# Nanobody mutations at a helix and strand surface of an IS110 family transposase

A surface that mixes acidic and nonpolar side chains poses a chemical problem: a binder must cover the oily patches without stripping water from charges it cannot satisfy. The site examined here, on an IS110 family transposase from Snodgrassella communis, presented this mixture across a helix and nearby strands and loops. All structures and outcomes came from calculation, and none from laboratory measurement.

Target sequence: MTYVGIDVSKKTLDCCVLDADNEVYLKVQNSQGGYDELMSLLVLYDDVHVCLEATGSYWQSLVEFLAANDVRVSVENPAKIHYFAKASMLRMKSDKRDALLIADYCKAMVKRPRLLLWH

Starting nanobody (VHH): QVQLQESGGGSVQPGGSLTLSCAASGYTDSIKSMGWFRQAPGKENEGVAAIIFKSGLTTYADSVKGRFTISRDNAKDTVYLRMNSLKPEDTAIYYCASVVKDRSGGRFRNYWGQGTQVTVSS

Folding the sequences together gives this model.
Amino acid sequence: MTYVGIDVSKKTLDCCVLDADNEVYLKVQNSQGGYDELMSLLVLYDDVHVCLEATGSYWQSLVEFLAANDVRVSVENPAKIHYFAKASMLRMKSDKRDALLIADYCKAMVKRPRLLLWH
Amino acid sequence: QVQLQESGGGSVQPGGSLTLSCAASGYTDSIKSMGWFRQAPGKENEGVAAIIFKSGLTTYADSVKGRFTISRDNAKDTVYLRMNSLKPEDTAIYYCASVVKDRSGGRFRNYWGQGTQVTVSS
């Protein structure tokens, strides 16, 4: 299972792919062209679960696109991700919500609701 | 349908260099990206590097940044992985992968090569 955290902004998507022990970062536009670029990376991975937080309204087009392409996506409550950051704290520093924090939350806390991608 | 053929694998000493290549054939106009994955004995398959054809955007695993470079030959739908400063932990079977978008259905699909062995040992 490859977990992907996406920090959604008005104009951009900041993405972190957790693949085995590696972090892979990608930044694309929050637009159809950017969604296509994102998919062309994500489909390289066999088993993808995307997470993002429900902040504002800029995430809705992305979620519609991902669902239309049969990508498992979870839209999580920002408060749950915030509490995860505090509970995981060790003093670590990850003191702001970013794509890595969202990916770590996804890997640790989000239960798979169904089977793998539509392969 | 897309077929992928890897080449360039072999054995080198630590600190050595190799360049892998992956040639795509078939319906190559539909290719949106290509990348390299690797699997070492007893380990999970992991992504190494990828390139998105439209934008030229490249990605790398943290473990290979600064040592490996992915590039594309614009004329032949061929990608290369130039591997420098090789370490014993880079020993693995290296697989080329591609992503296409099916024009008729708009669906994304991936295709894989058969792999090429890279061995780094003293």

Residues were numbered sequentially along each chain, without antibody numbering conventions. Each candidate carried one nanobody mutation and was compared with the running best, initially the starting design.

## 1. I52Y

Ile52, in CDR2, packed against the target's Glu37. Replacing it with tyrosine was predicted to weaken binding greatly, and no reliable bound arrangement emerged. The long, rigid ring may not have fitted the space that isoleucine occupied.

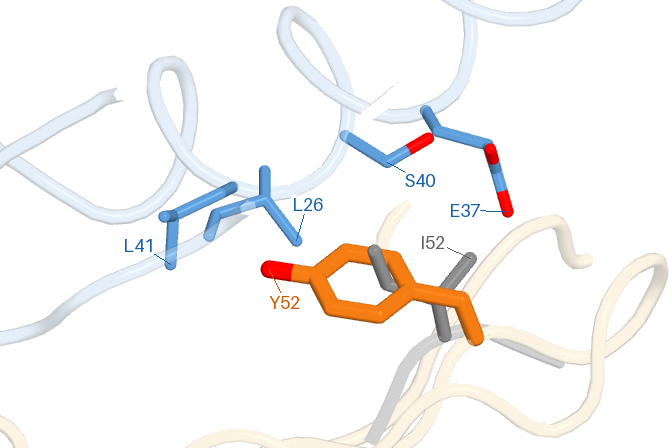
I52Y beside target Leu26, Glu37, Ser40 and Leu41, with the old side chain gray, the new one orange and target residues blue. Dashes in these pictures mark polar contacts in a single prediction; the text counts only contacts that most of the models share.

## 2. S33H

Ser33, in CDR1, rested on the target's Ser40 and hydrogen-bonded to its backbone. The calculation strongly disfavored histidine and could not place the nanobody with confidence. Such a close approach to the helix probably left little room for an imidazole ring.

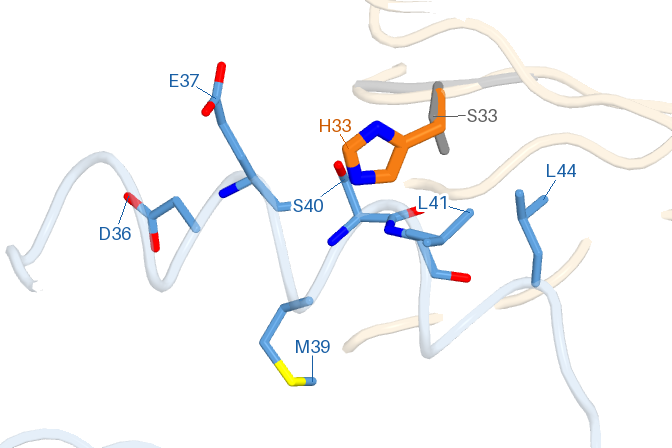
S33H, overlaid on the earlier design's pose, near target Glu37, Ser40 and Leu41.

## 3. S55K

The hydroxyl of Ser55, in CDR2, hydrogen-bonded to the target's Glu37. With lysine there, predicted binding fell sharply and the complex became uncertain. Although its charge complements glutamate, lysine was perhaps too long to replace the short-range bond.

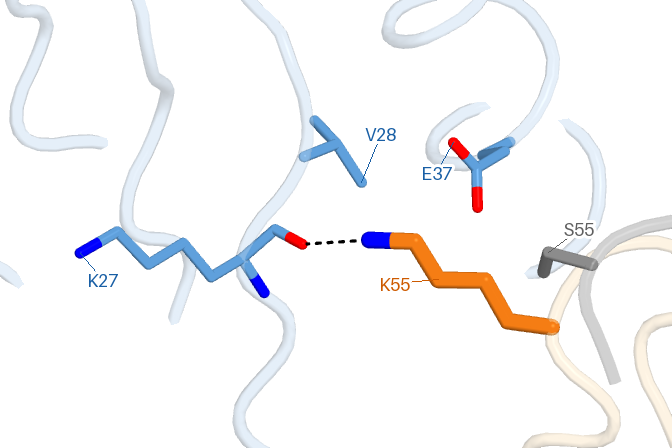
S55K with target Lys27, Val28 and Glu37.

## 4. V99Y

Val99, in CDR3, contacted Ser40, Val43 and Leu44 of the target helix. Tyrosine was heavily disfavored by the calculation and yielded no dependable model of the complex. Its bulk plausibly crowded a patch suited to compact valine.

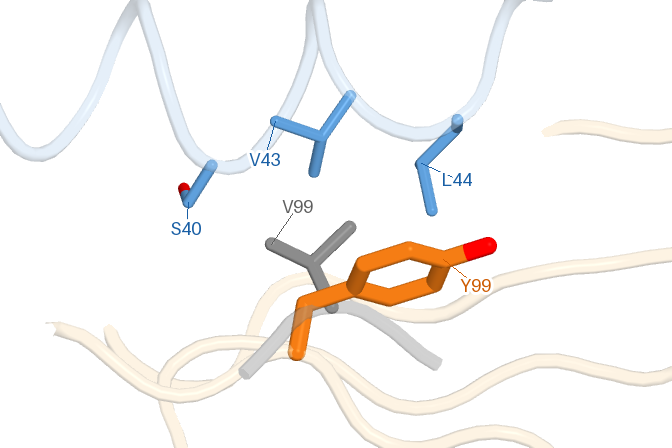
V99Y facing target Ser40, Val43 and Leu44.

## 5. F108M

Phe108, also in CDR3, lay against the target's Met39 and Val43. Methionine was predicted to weaken binding substantially, leaving the docking unresolved. It preserved nonpolar character, so the missing ingredient was probably the broad, rigid aromatic face.

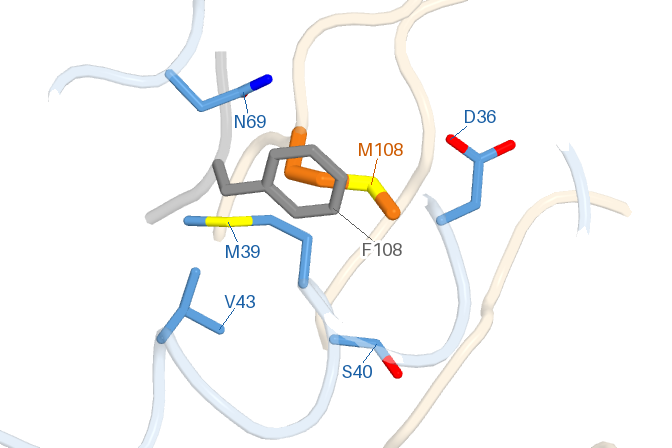
F108M near target Asp36, Met39 and Val43.

## 6. V99M

This candidate put methionine in place of Val99, which touched target Ser40, Val43 and Leu44. The calculation judged it far poorer and found no convincing placement. Flexibility apparently could not compensate for a longer side chain.

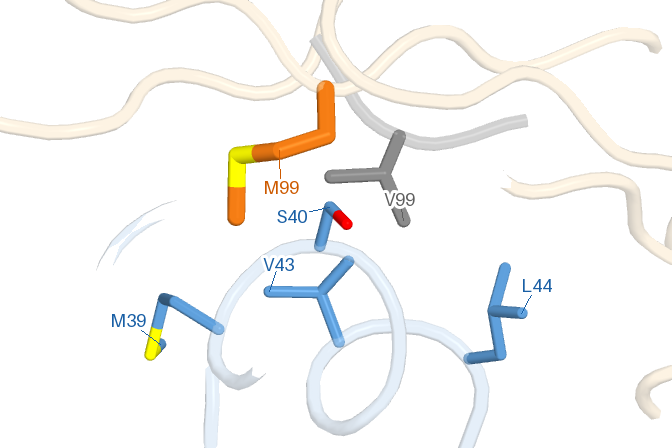
V99M with target Met39, Ser40, Val43 and Leu44.

## 7. V99L

Leucine added a single carbon at Val99's contact with target Ser40, Val43 and Leu44. It was predicted to weaken binding markedly, and the interface could not be reliably modelled. Both size and shape may have mattered, since valine branches nearer the backbone.

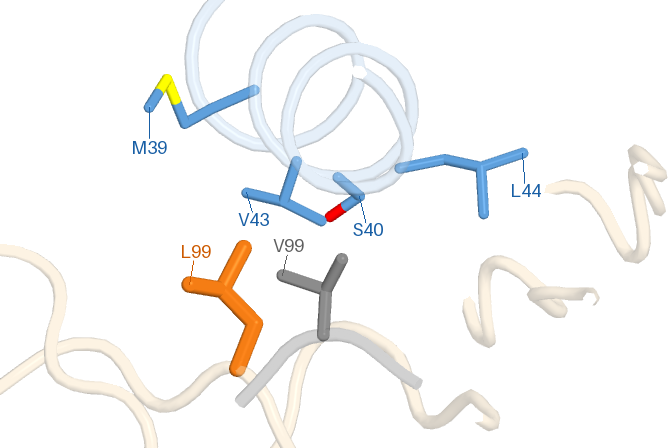
V99L opposite target Ser40, Val43 and Leu44.

## 8. N110R

Asn110, in CDR3, touched the target's Val43 and hydrogen-bonded to its backbone. Arginine was predicted to strengthen binding, and this candidate became the running best.

Arg110 hydrogen-bonded to the backbone of target Val43, Leu44 and Tyr45, packed against Val43 and Leu44, and formed a salt bridge with Asp46. Elsewhere, the nanobody's Asp62 lost its packing against target Glu23. The gain probably arose because the end of a helix exposes carbonyl oxygens, which a long, positively charged hydrogen-bond donor could engage together with the nearby carboxylate.

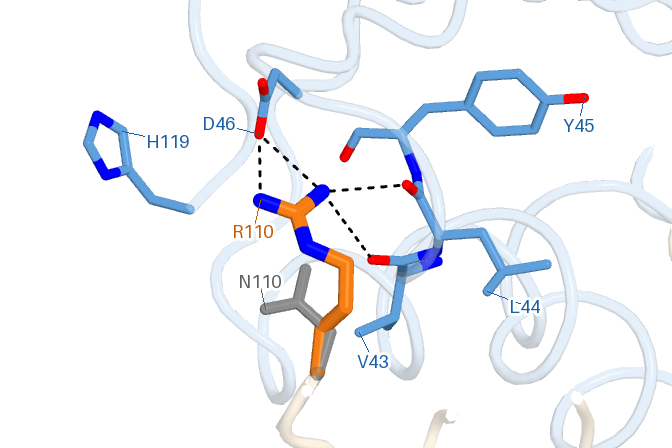
N110R with target Val43, Leu44, Tyr45 and Asp46.

## 9. F108Q

In the running best, now carrying N110R, Phe108 covered target Asp36, Met39 and Val43. Glutamine was strongly disfavored, and the calculation settled on no trustworthy complex. A flexible, polar amide was presumably a poor substitute for a ring on this partly nonpolar surface.

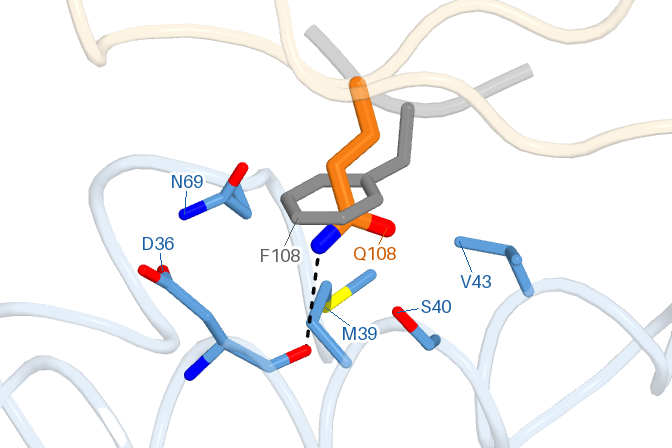
F108Q beside target Asp36, Met39, Val43 and Asn69.

## 10. A97S

Ala97, at the base of CDR3, only grazed the target's Leu44. Serine brought a large drop in predicted binding, with no credible docking. So slight a contact did not explain this, though a hydroxyl might have been costly to bury beside leucine.

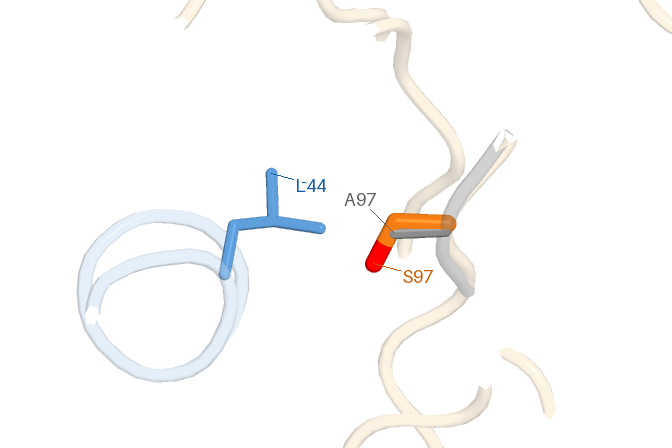
A97S, superimposed on the earlier design's pose, near target Leu44.

## 11. G35L

Gly35, in CDR1, made marginal contact with target Leu44. Introducing leucine was predicted to weaken binding severely and left the nanobody's position in doubt. The absence of a side chain may have been what made room for the target's leucine.

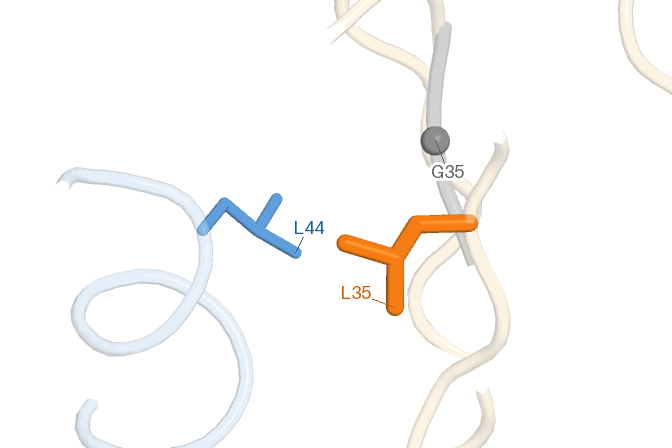
G35L next to target Leu44.

## 12. G35F

Phenylalanine was next placed at Gly35, at the same glancing contact with target Leu44. The calculation disfavored it by a wide margin.

Phe35 did pack on Leu44, but the nanobody shifted. Its Ala50, Ile52 and Lys54 gained contacts with target Leu44, Leu41 and Glu37, respectively. Meanwhile, its Ser33 stopped packing on target Ser40, and its framework Phe37 lost target Leu44 and Tyr45. The added bulk seemed to displace a better arrangement, showing how a new contact can cost existing ones.

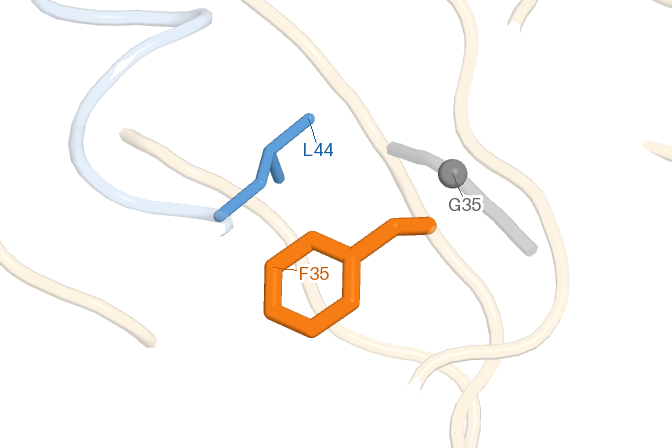
G35F with target Leu44.

## 13. F108W

Tryptophan replaced Phe108 over target Asp36, Met39 and Val43. The mutation was favored by the calculation and joined N110R in the running best.

Trp108 kept the contacts with target Met39 and Val43, exchanged Asp36 for Ser40, and hydrogen-bonded to Asn69. The nanobody's Asp62 also gained a main-chain hydrogen bond with target Glu23. Indole probably suited this position because it retained the aromatic face that methionine and glutamine lacked while adding a hydrogen-bond donor.

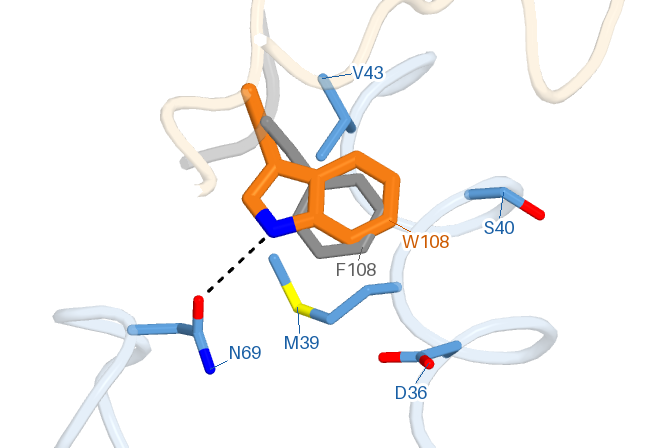
F108W among target Met39, Ser40, Val43 and Asn69.

## 14. L57F

Leu57, in CDR2, packed on Leu26 in a target strand. Phenylalanine left predicted binding essentially unchanged and was not carried forward.

Phe57 still touched Leu26. Elsewhere, nanobody Ile52, Asp62 and Trp108 gained contacts with target Ser40, Asn22 and Asp36, respectively. Nanobody Thr59, however, lost target Leu26 and Leu41, and Ala61 no longer packed on Asn22. These changes may have roughly cancelled.

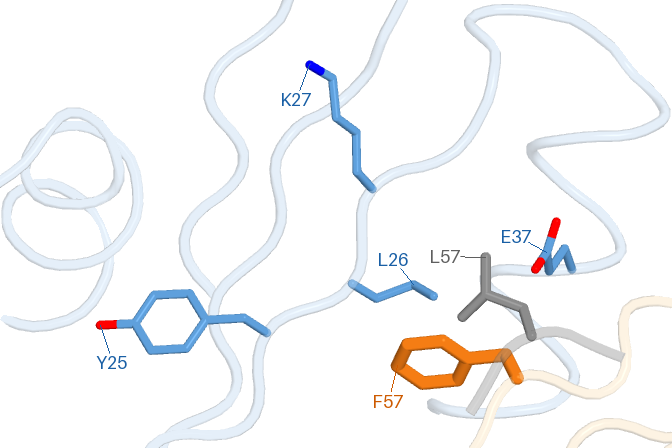
L57F near target Tyr25, Leu26 and Lys27.

## 15. V99L

Leucine was tried again at Val99, which contacted target Val43 and Leu44 in the design carrying N110R and F108W. Predicted binding was much weaker, and no well-defined complex was obtained. The gains elsewhere apparently had not relaxed the tight fit at this position.

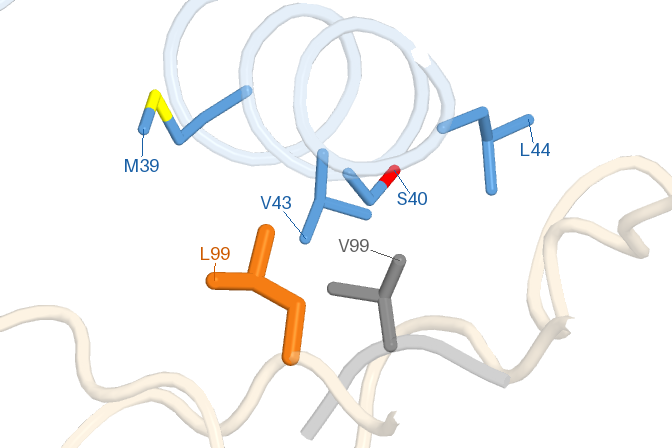
V99L in the doubly mutated design, with target Ser40, Val43 and Leu44.

## What the target favored

The best design overall combined N110R and F108W. The calculation strongly favored it over the start and modelled its interface with confidence.

Final nanobody: QVQLQESGGGSVQPGGSLTLSCAASGYTDSIKSMGWFRQAPGKENEGVAAIIFKSGLTTYADSVKGRFTISRDNAKDTVYLRMNSLKPEDTAIYYCASVVKDRSGGRWRRYWGQGTQVTVSS

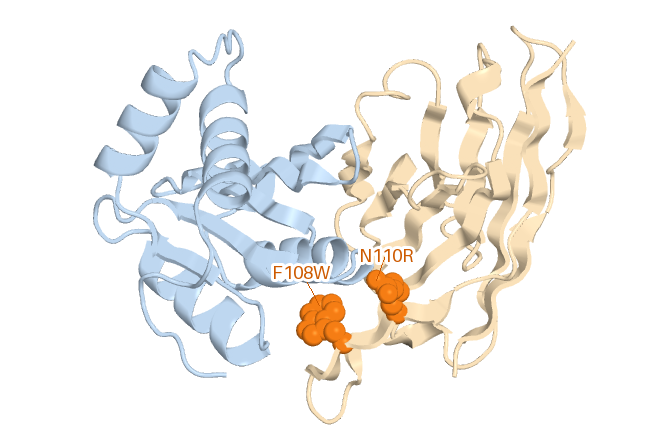
The final complex, with the target pale blue, the nanobody pale orange and the side chains that differ from the start as orange spheres.

The modelled interface centered on the target helix. The predictions favored arginine at nanobody position 110, reaching the helix end and target Asp46, and an aromatic at 108 over target Met39 and Val43, preferably tryptophan, which also bonded to Asn69. Nanobody Phe37 covered target Leu44 and Tyr45, while framework residues Glu46, Gly47, Asp62 and Ser63 hydrogen-bonded around target Asp19, Asn22 and Glu23, although none of these was varied.

Close to the helix, the predictions favored keeping the nanobody's compact residues: Gly35, Ala97 and Val99 near target Leu44, Ser33 at Ser40, and Ile52 and Ser55 at Glu37. Position 57 accepted either leucine or phenylalanine. The changes to avoid, according to the calculation, were extra bulk at 33, 35, 52 or 99, lysine at 55, serine at 97, and loss of the ring at 108.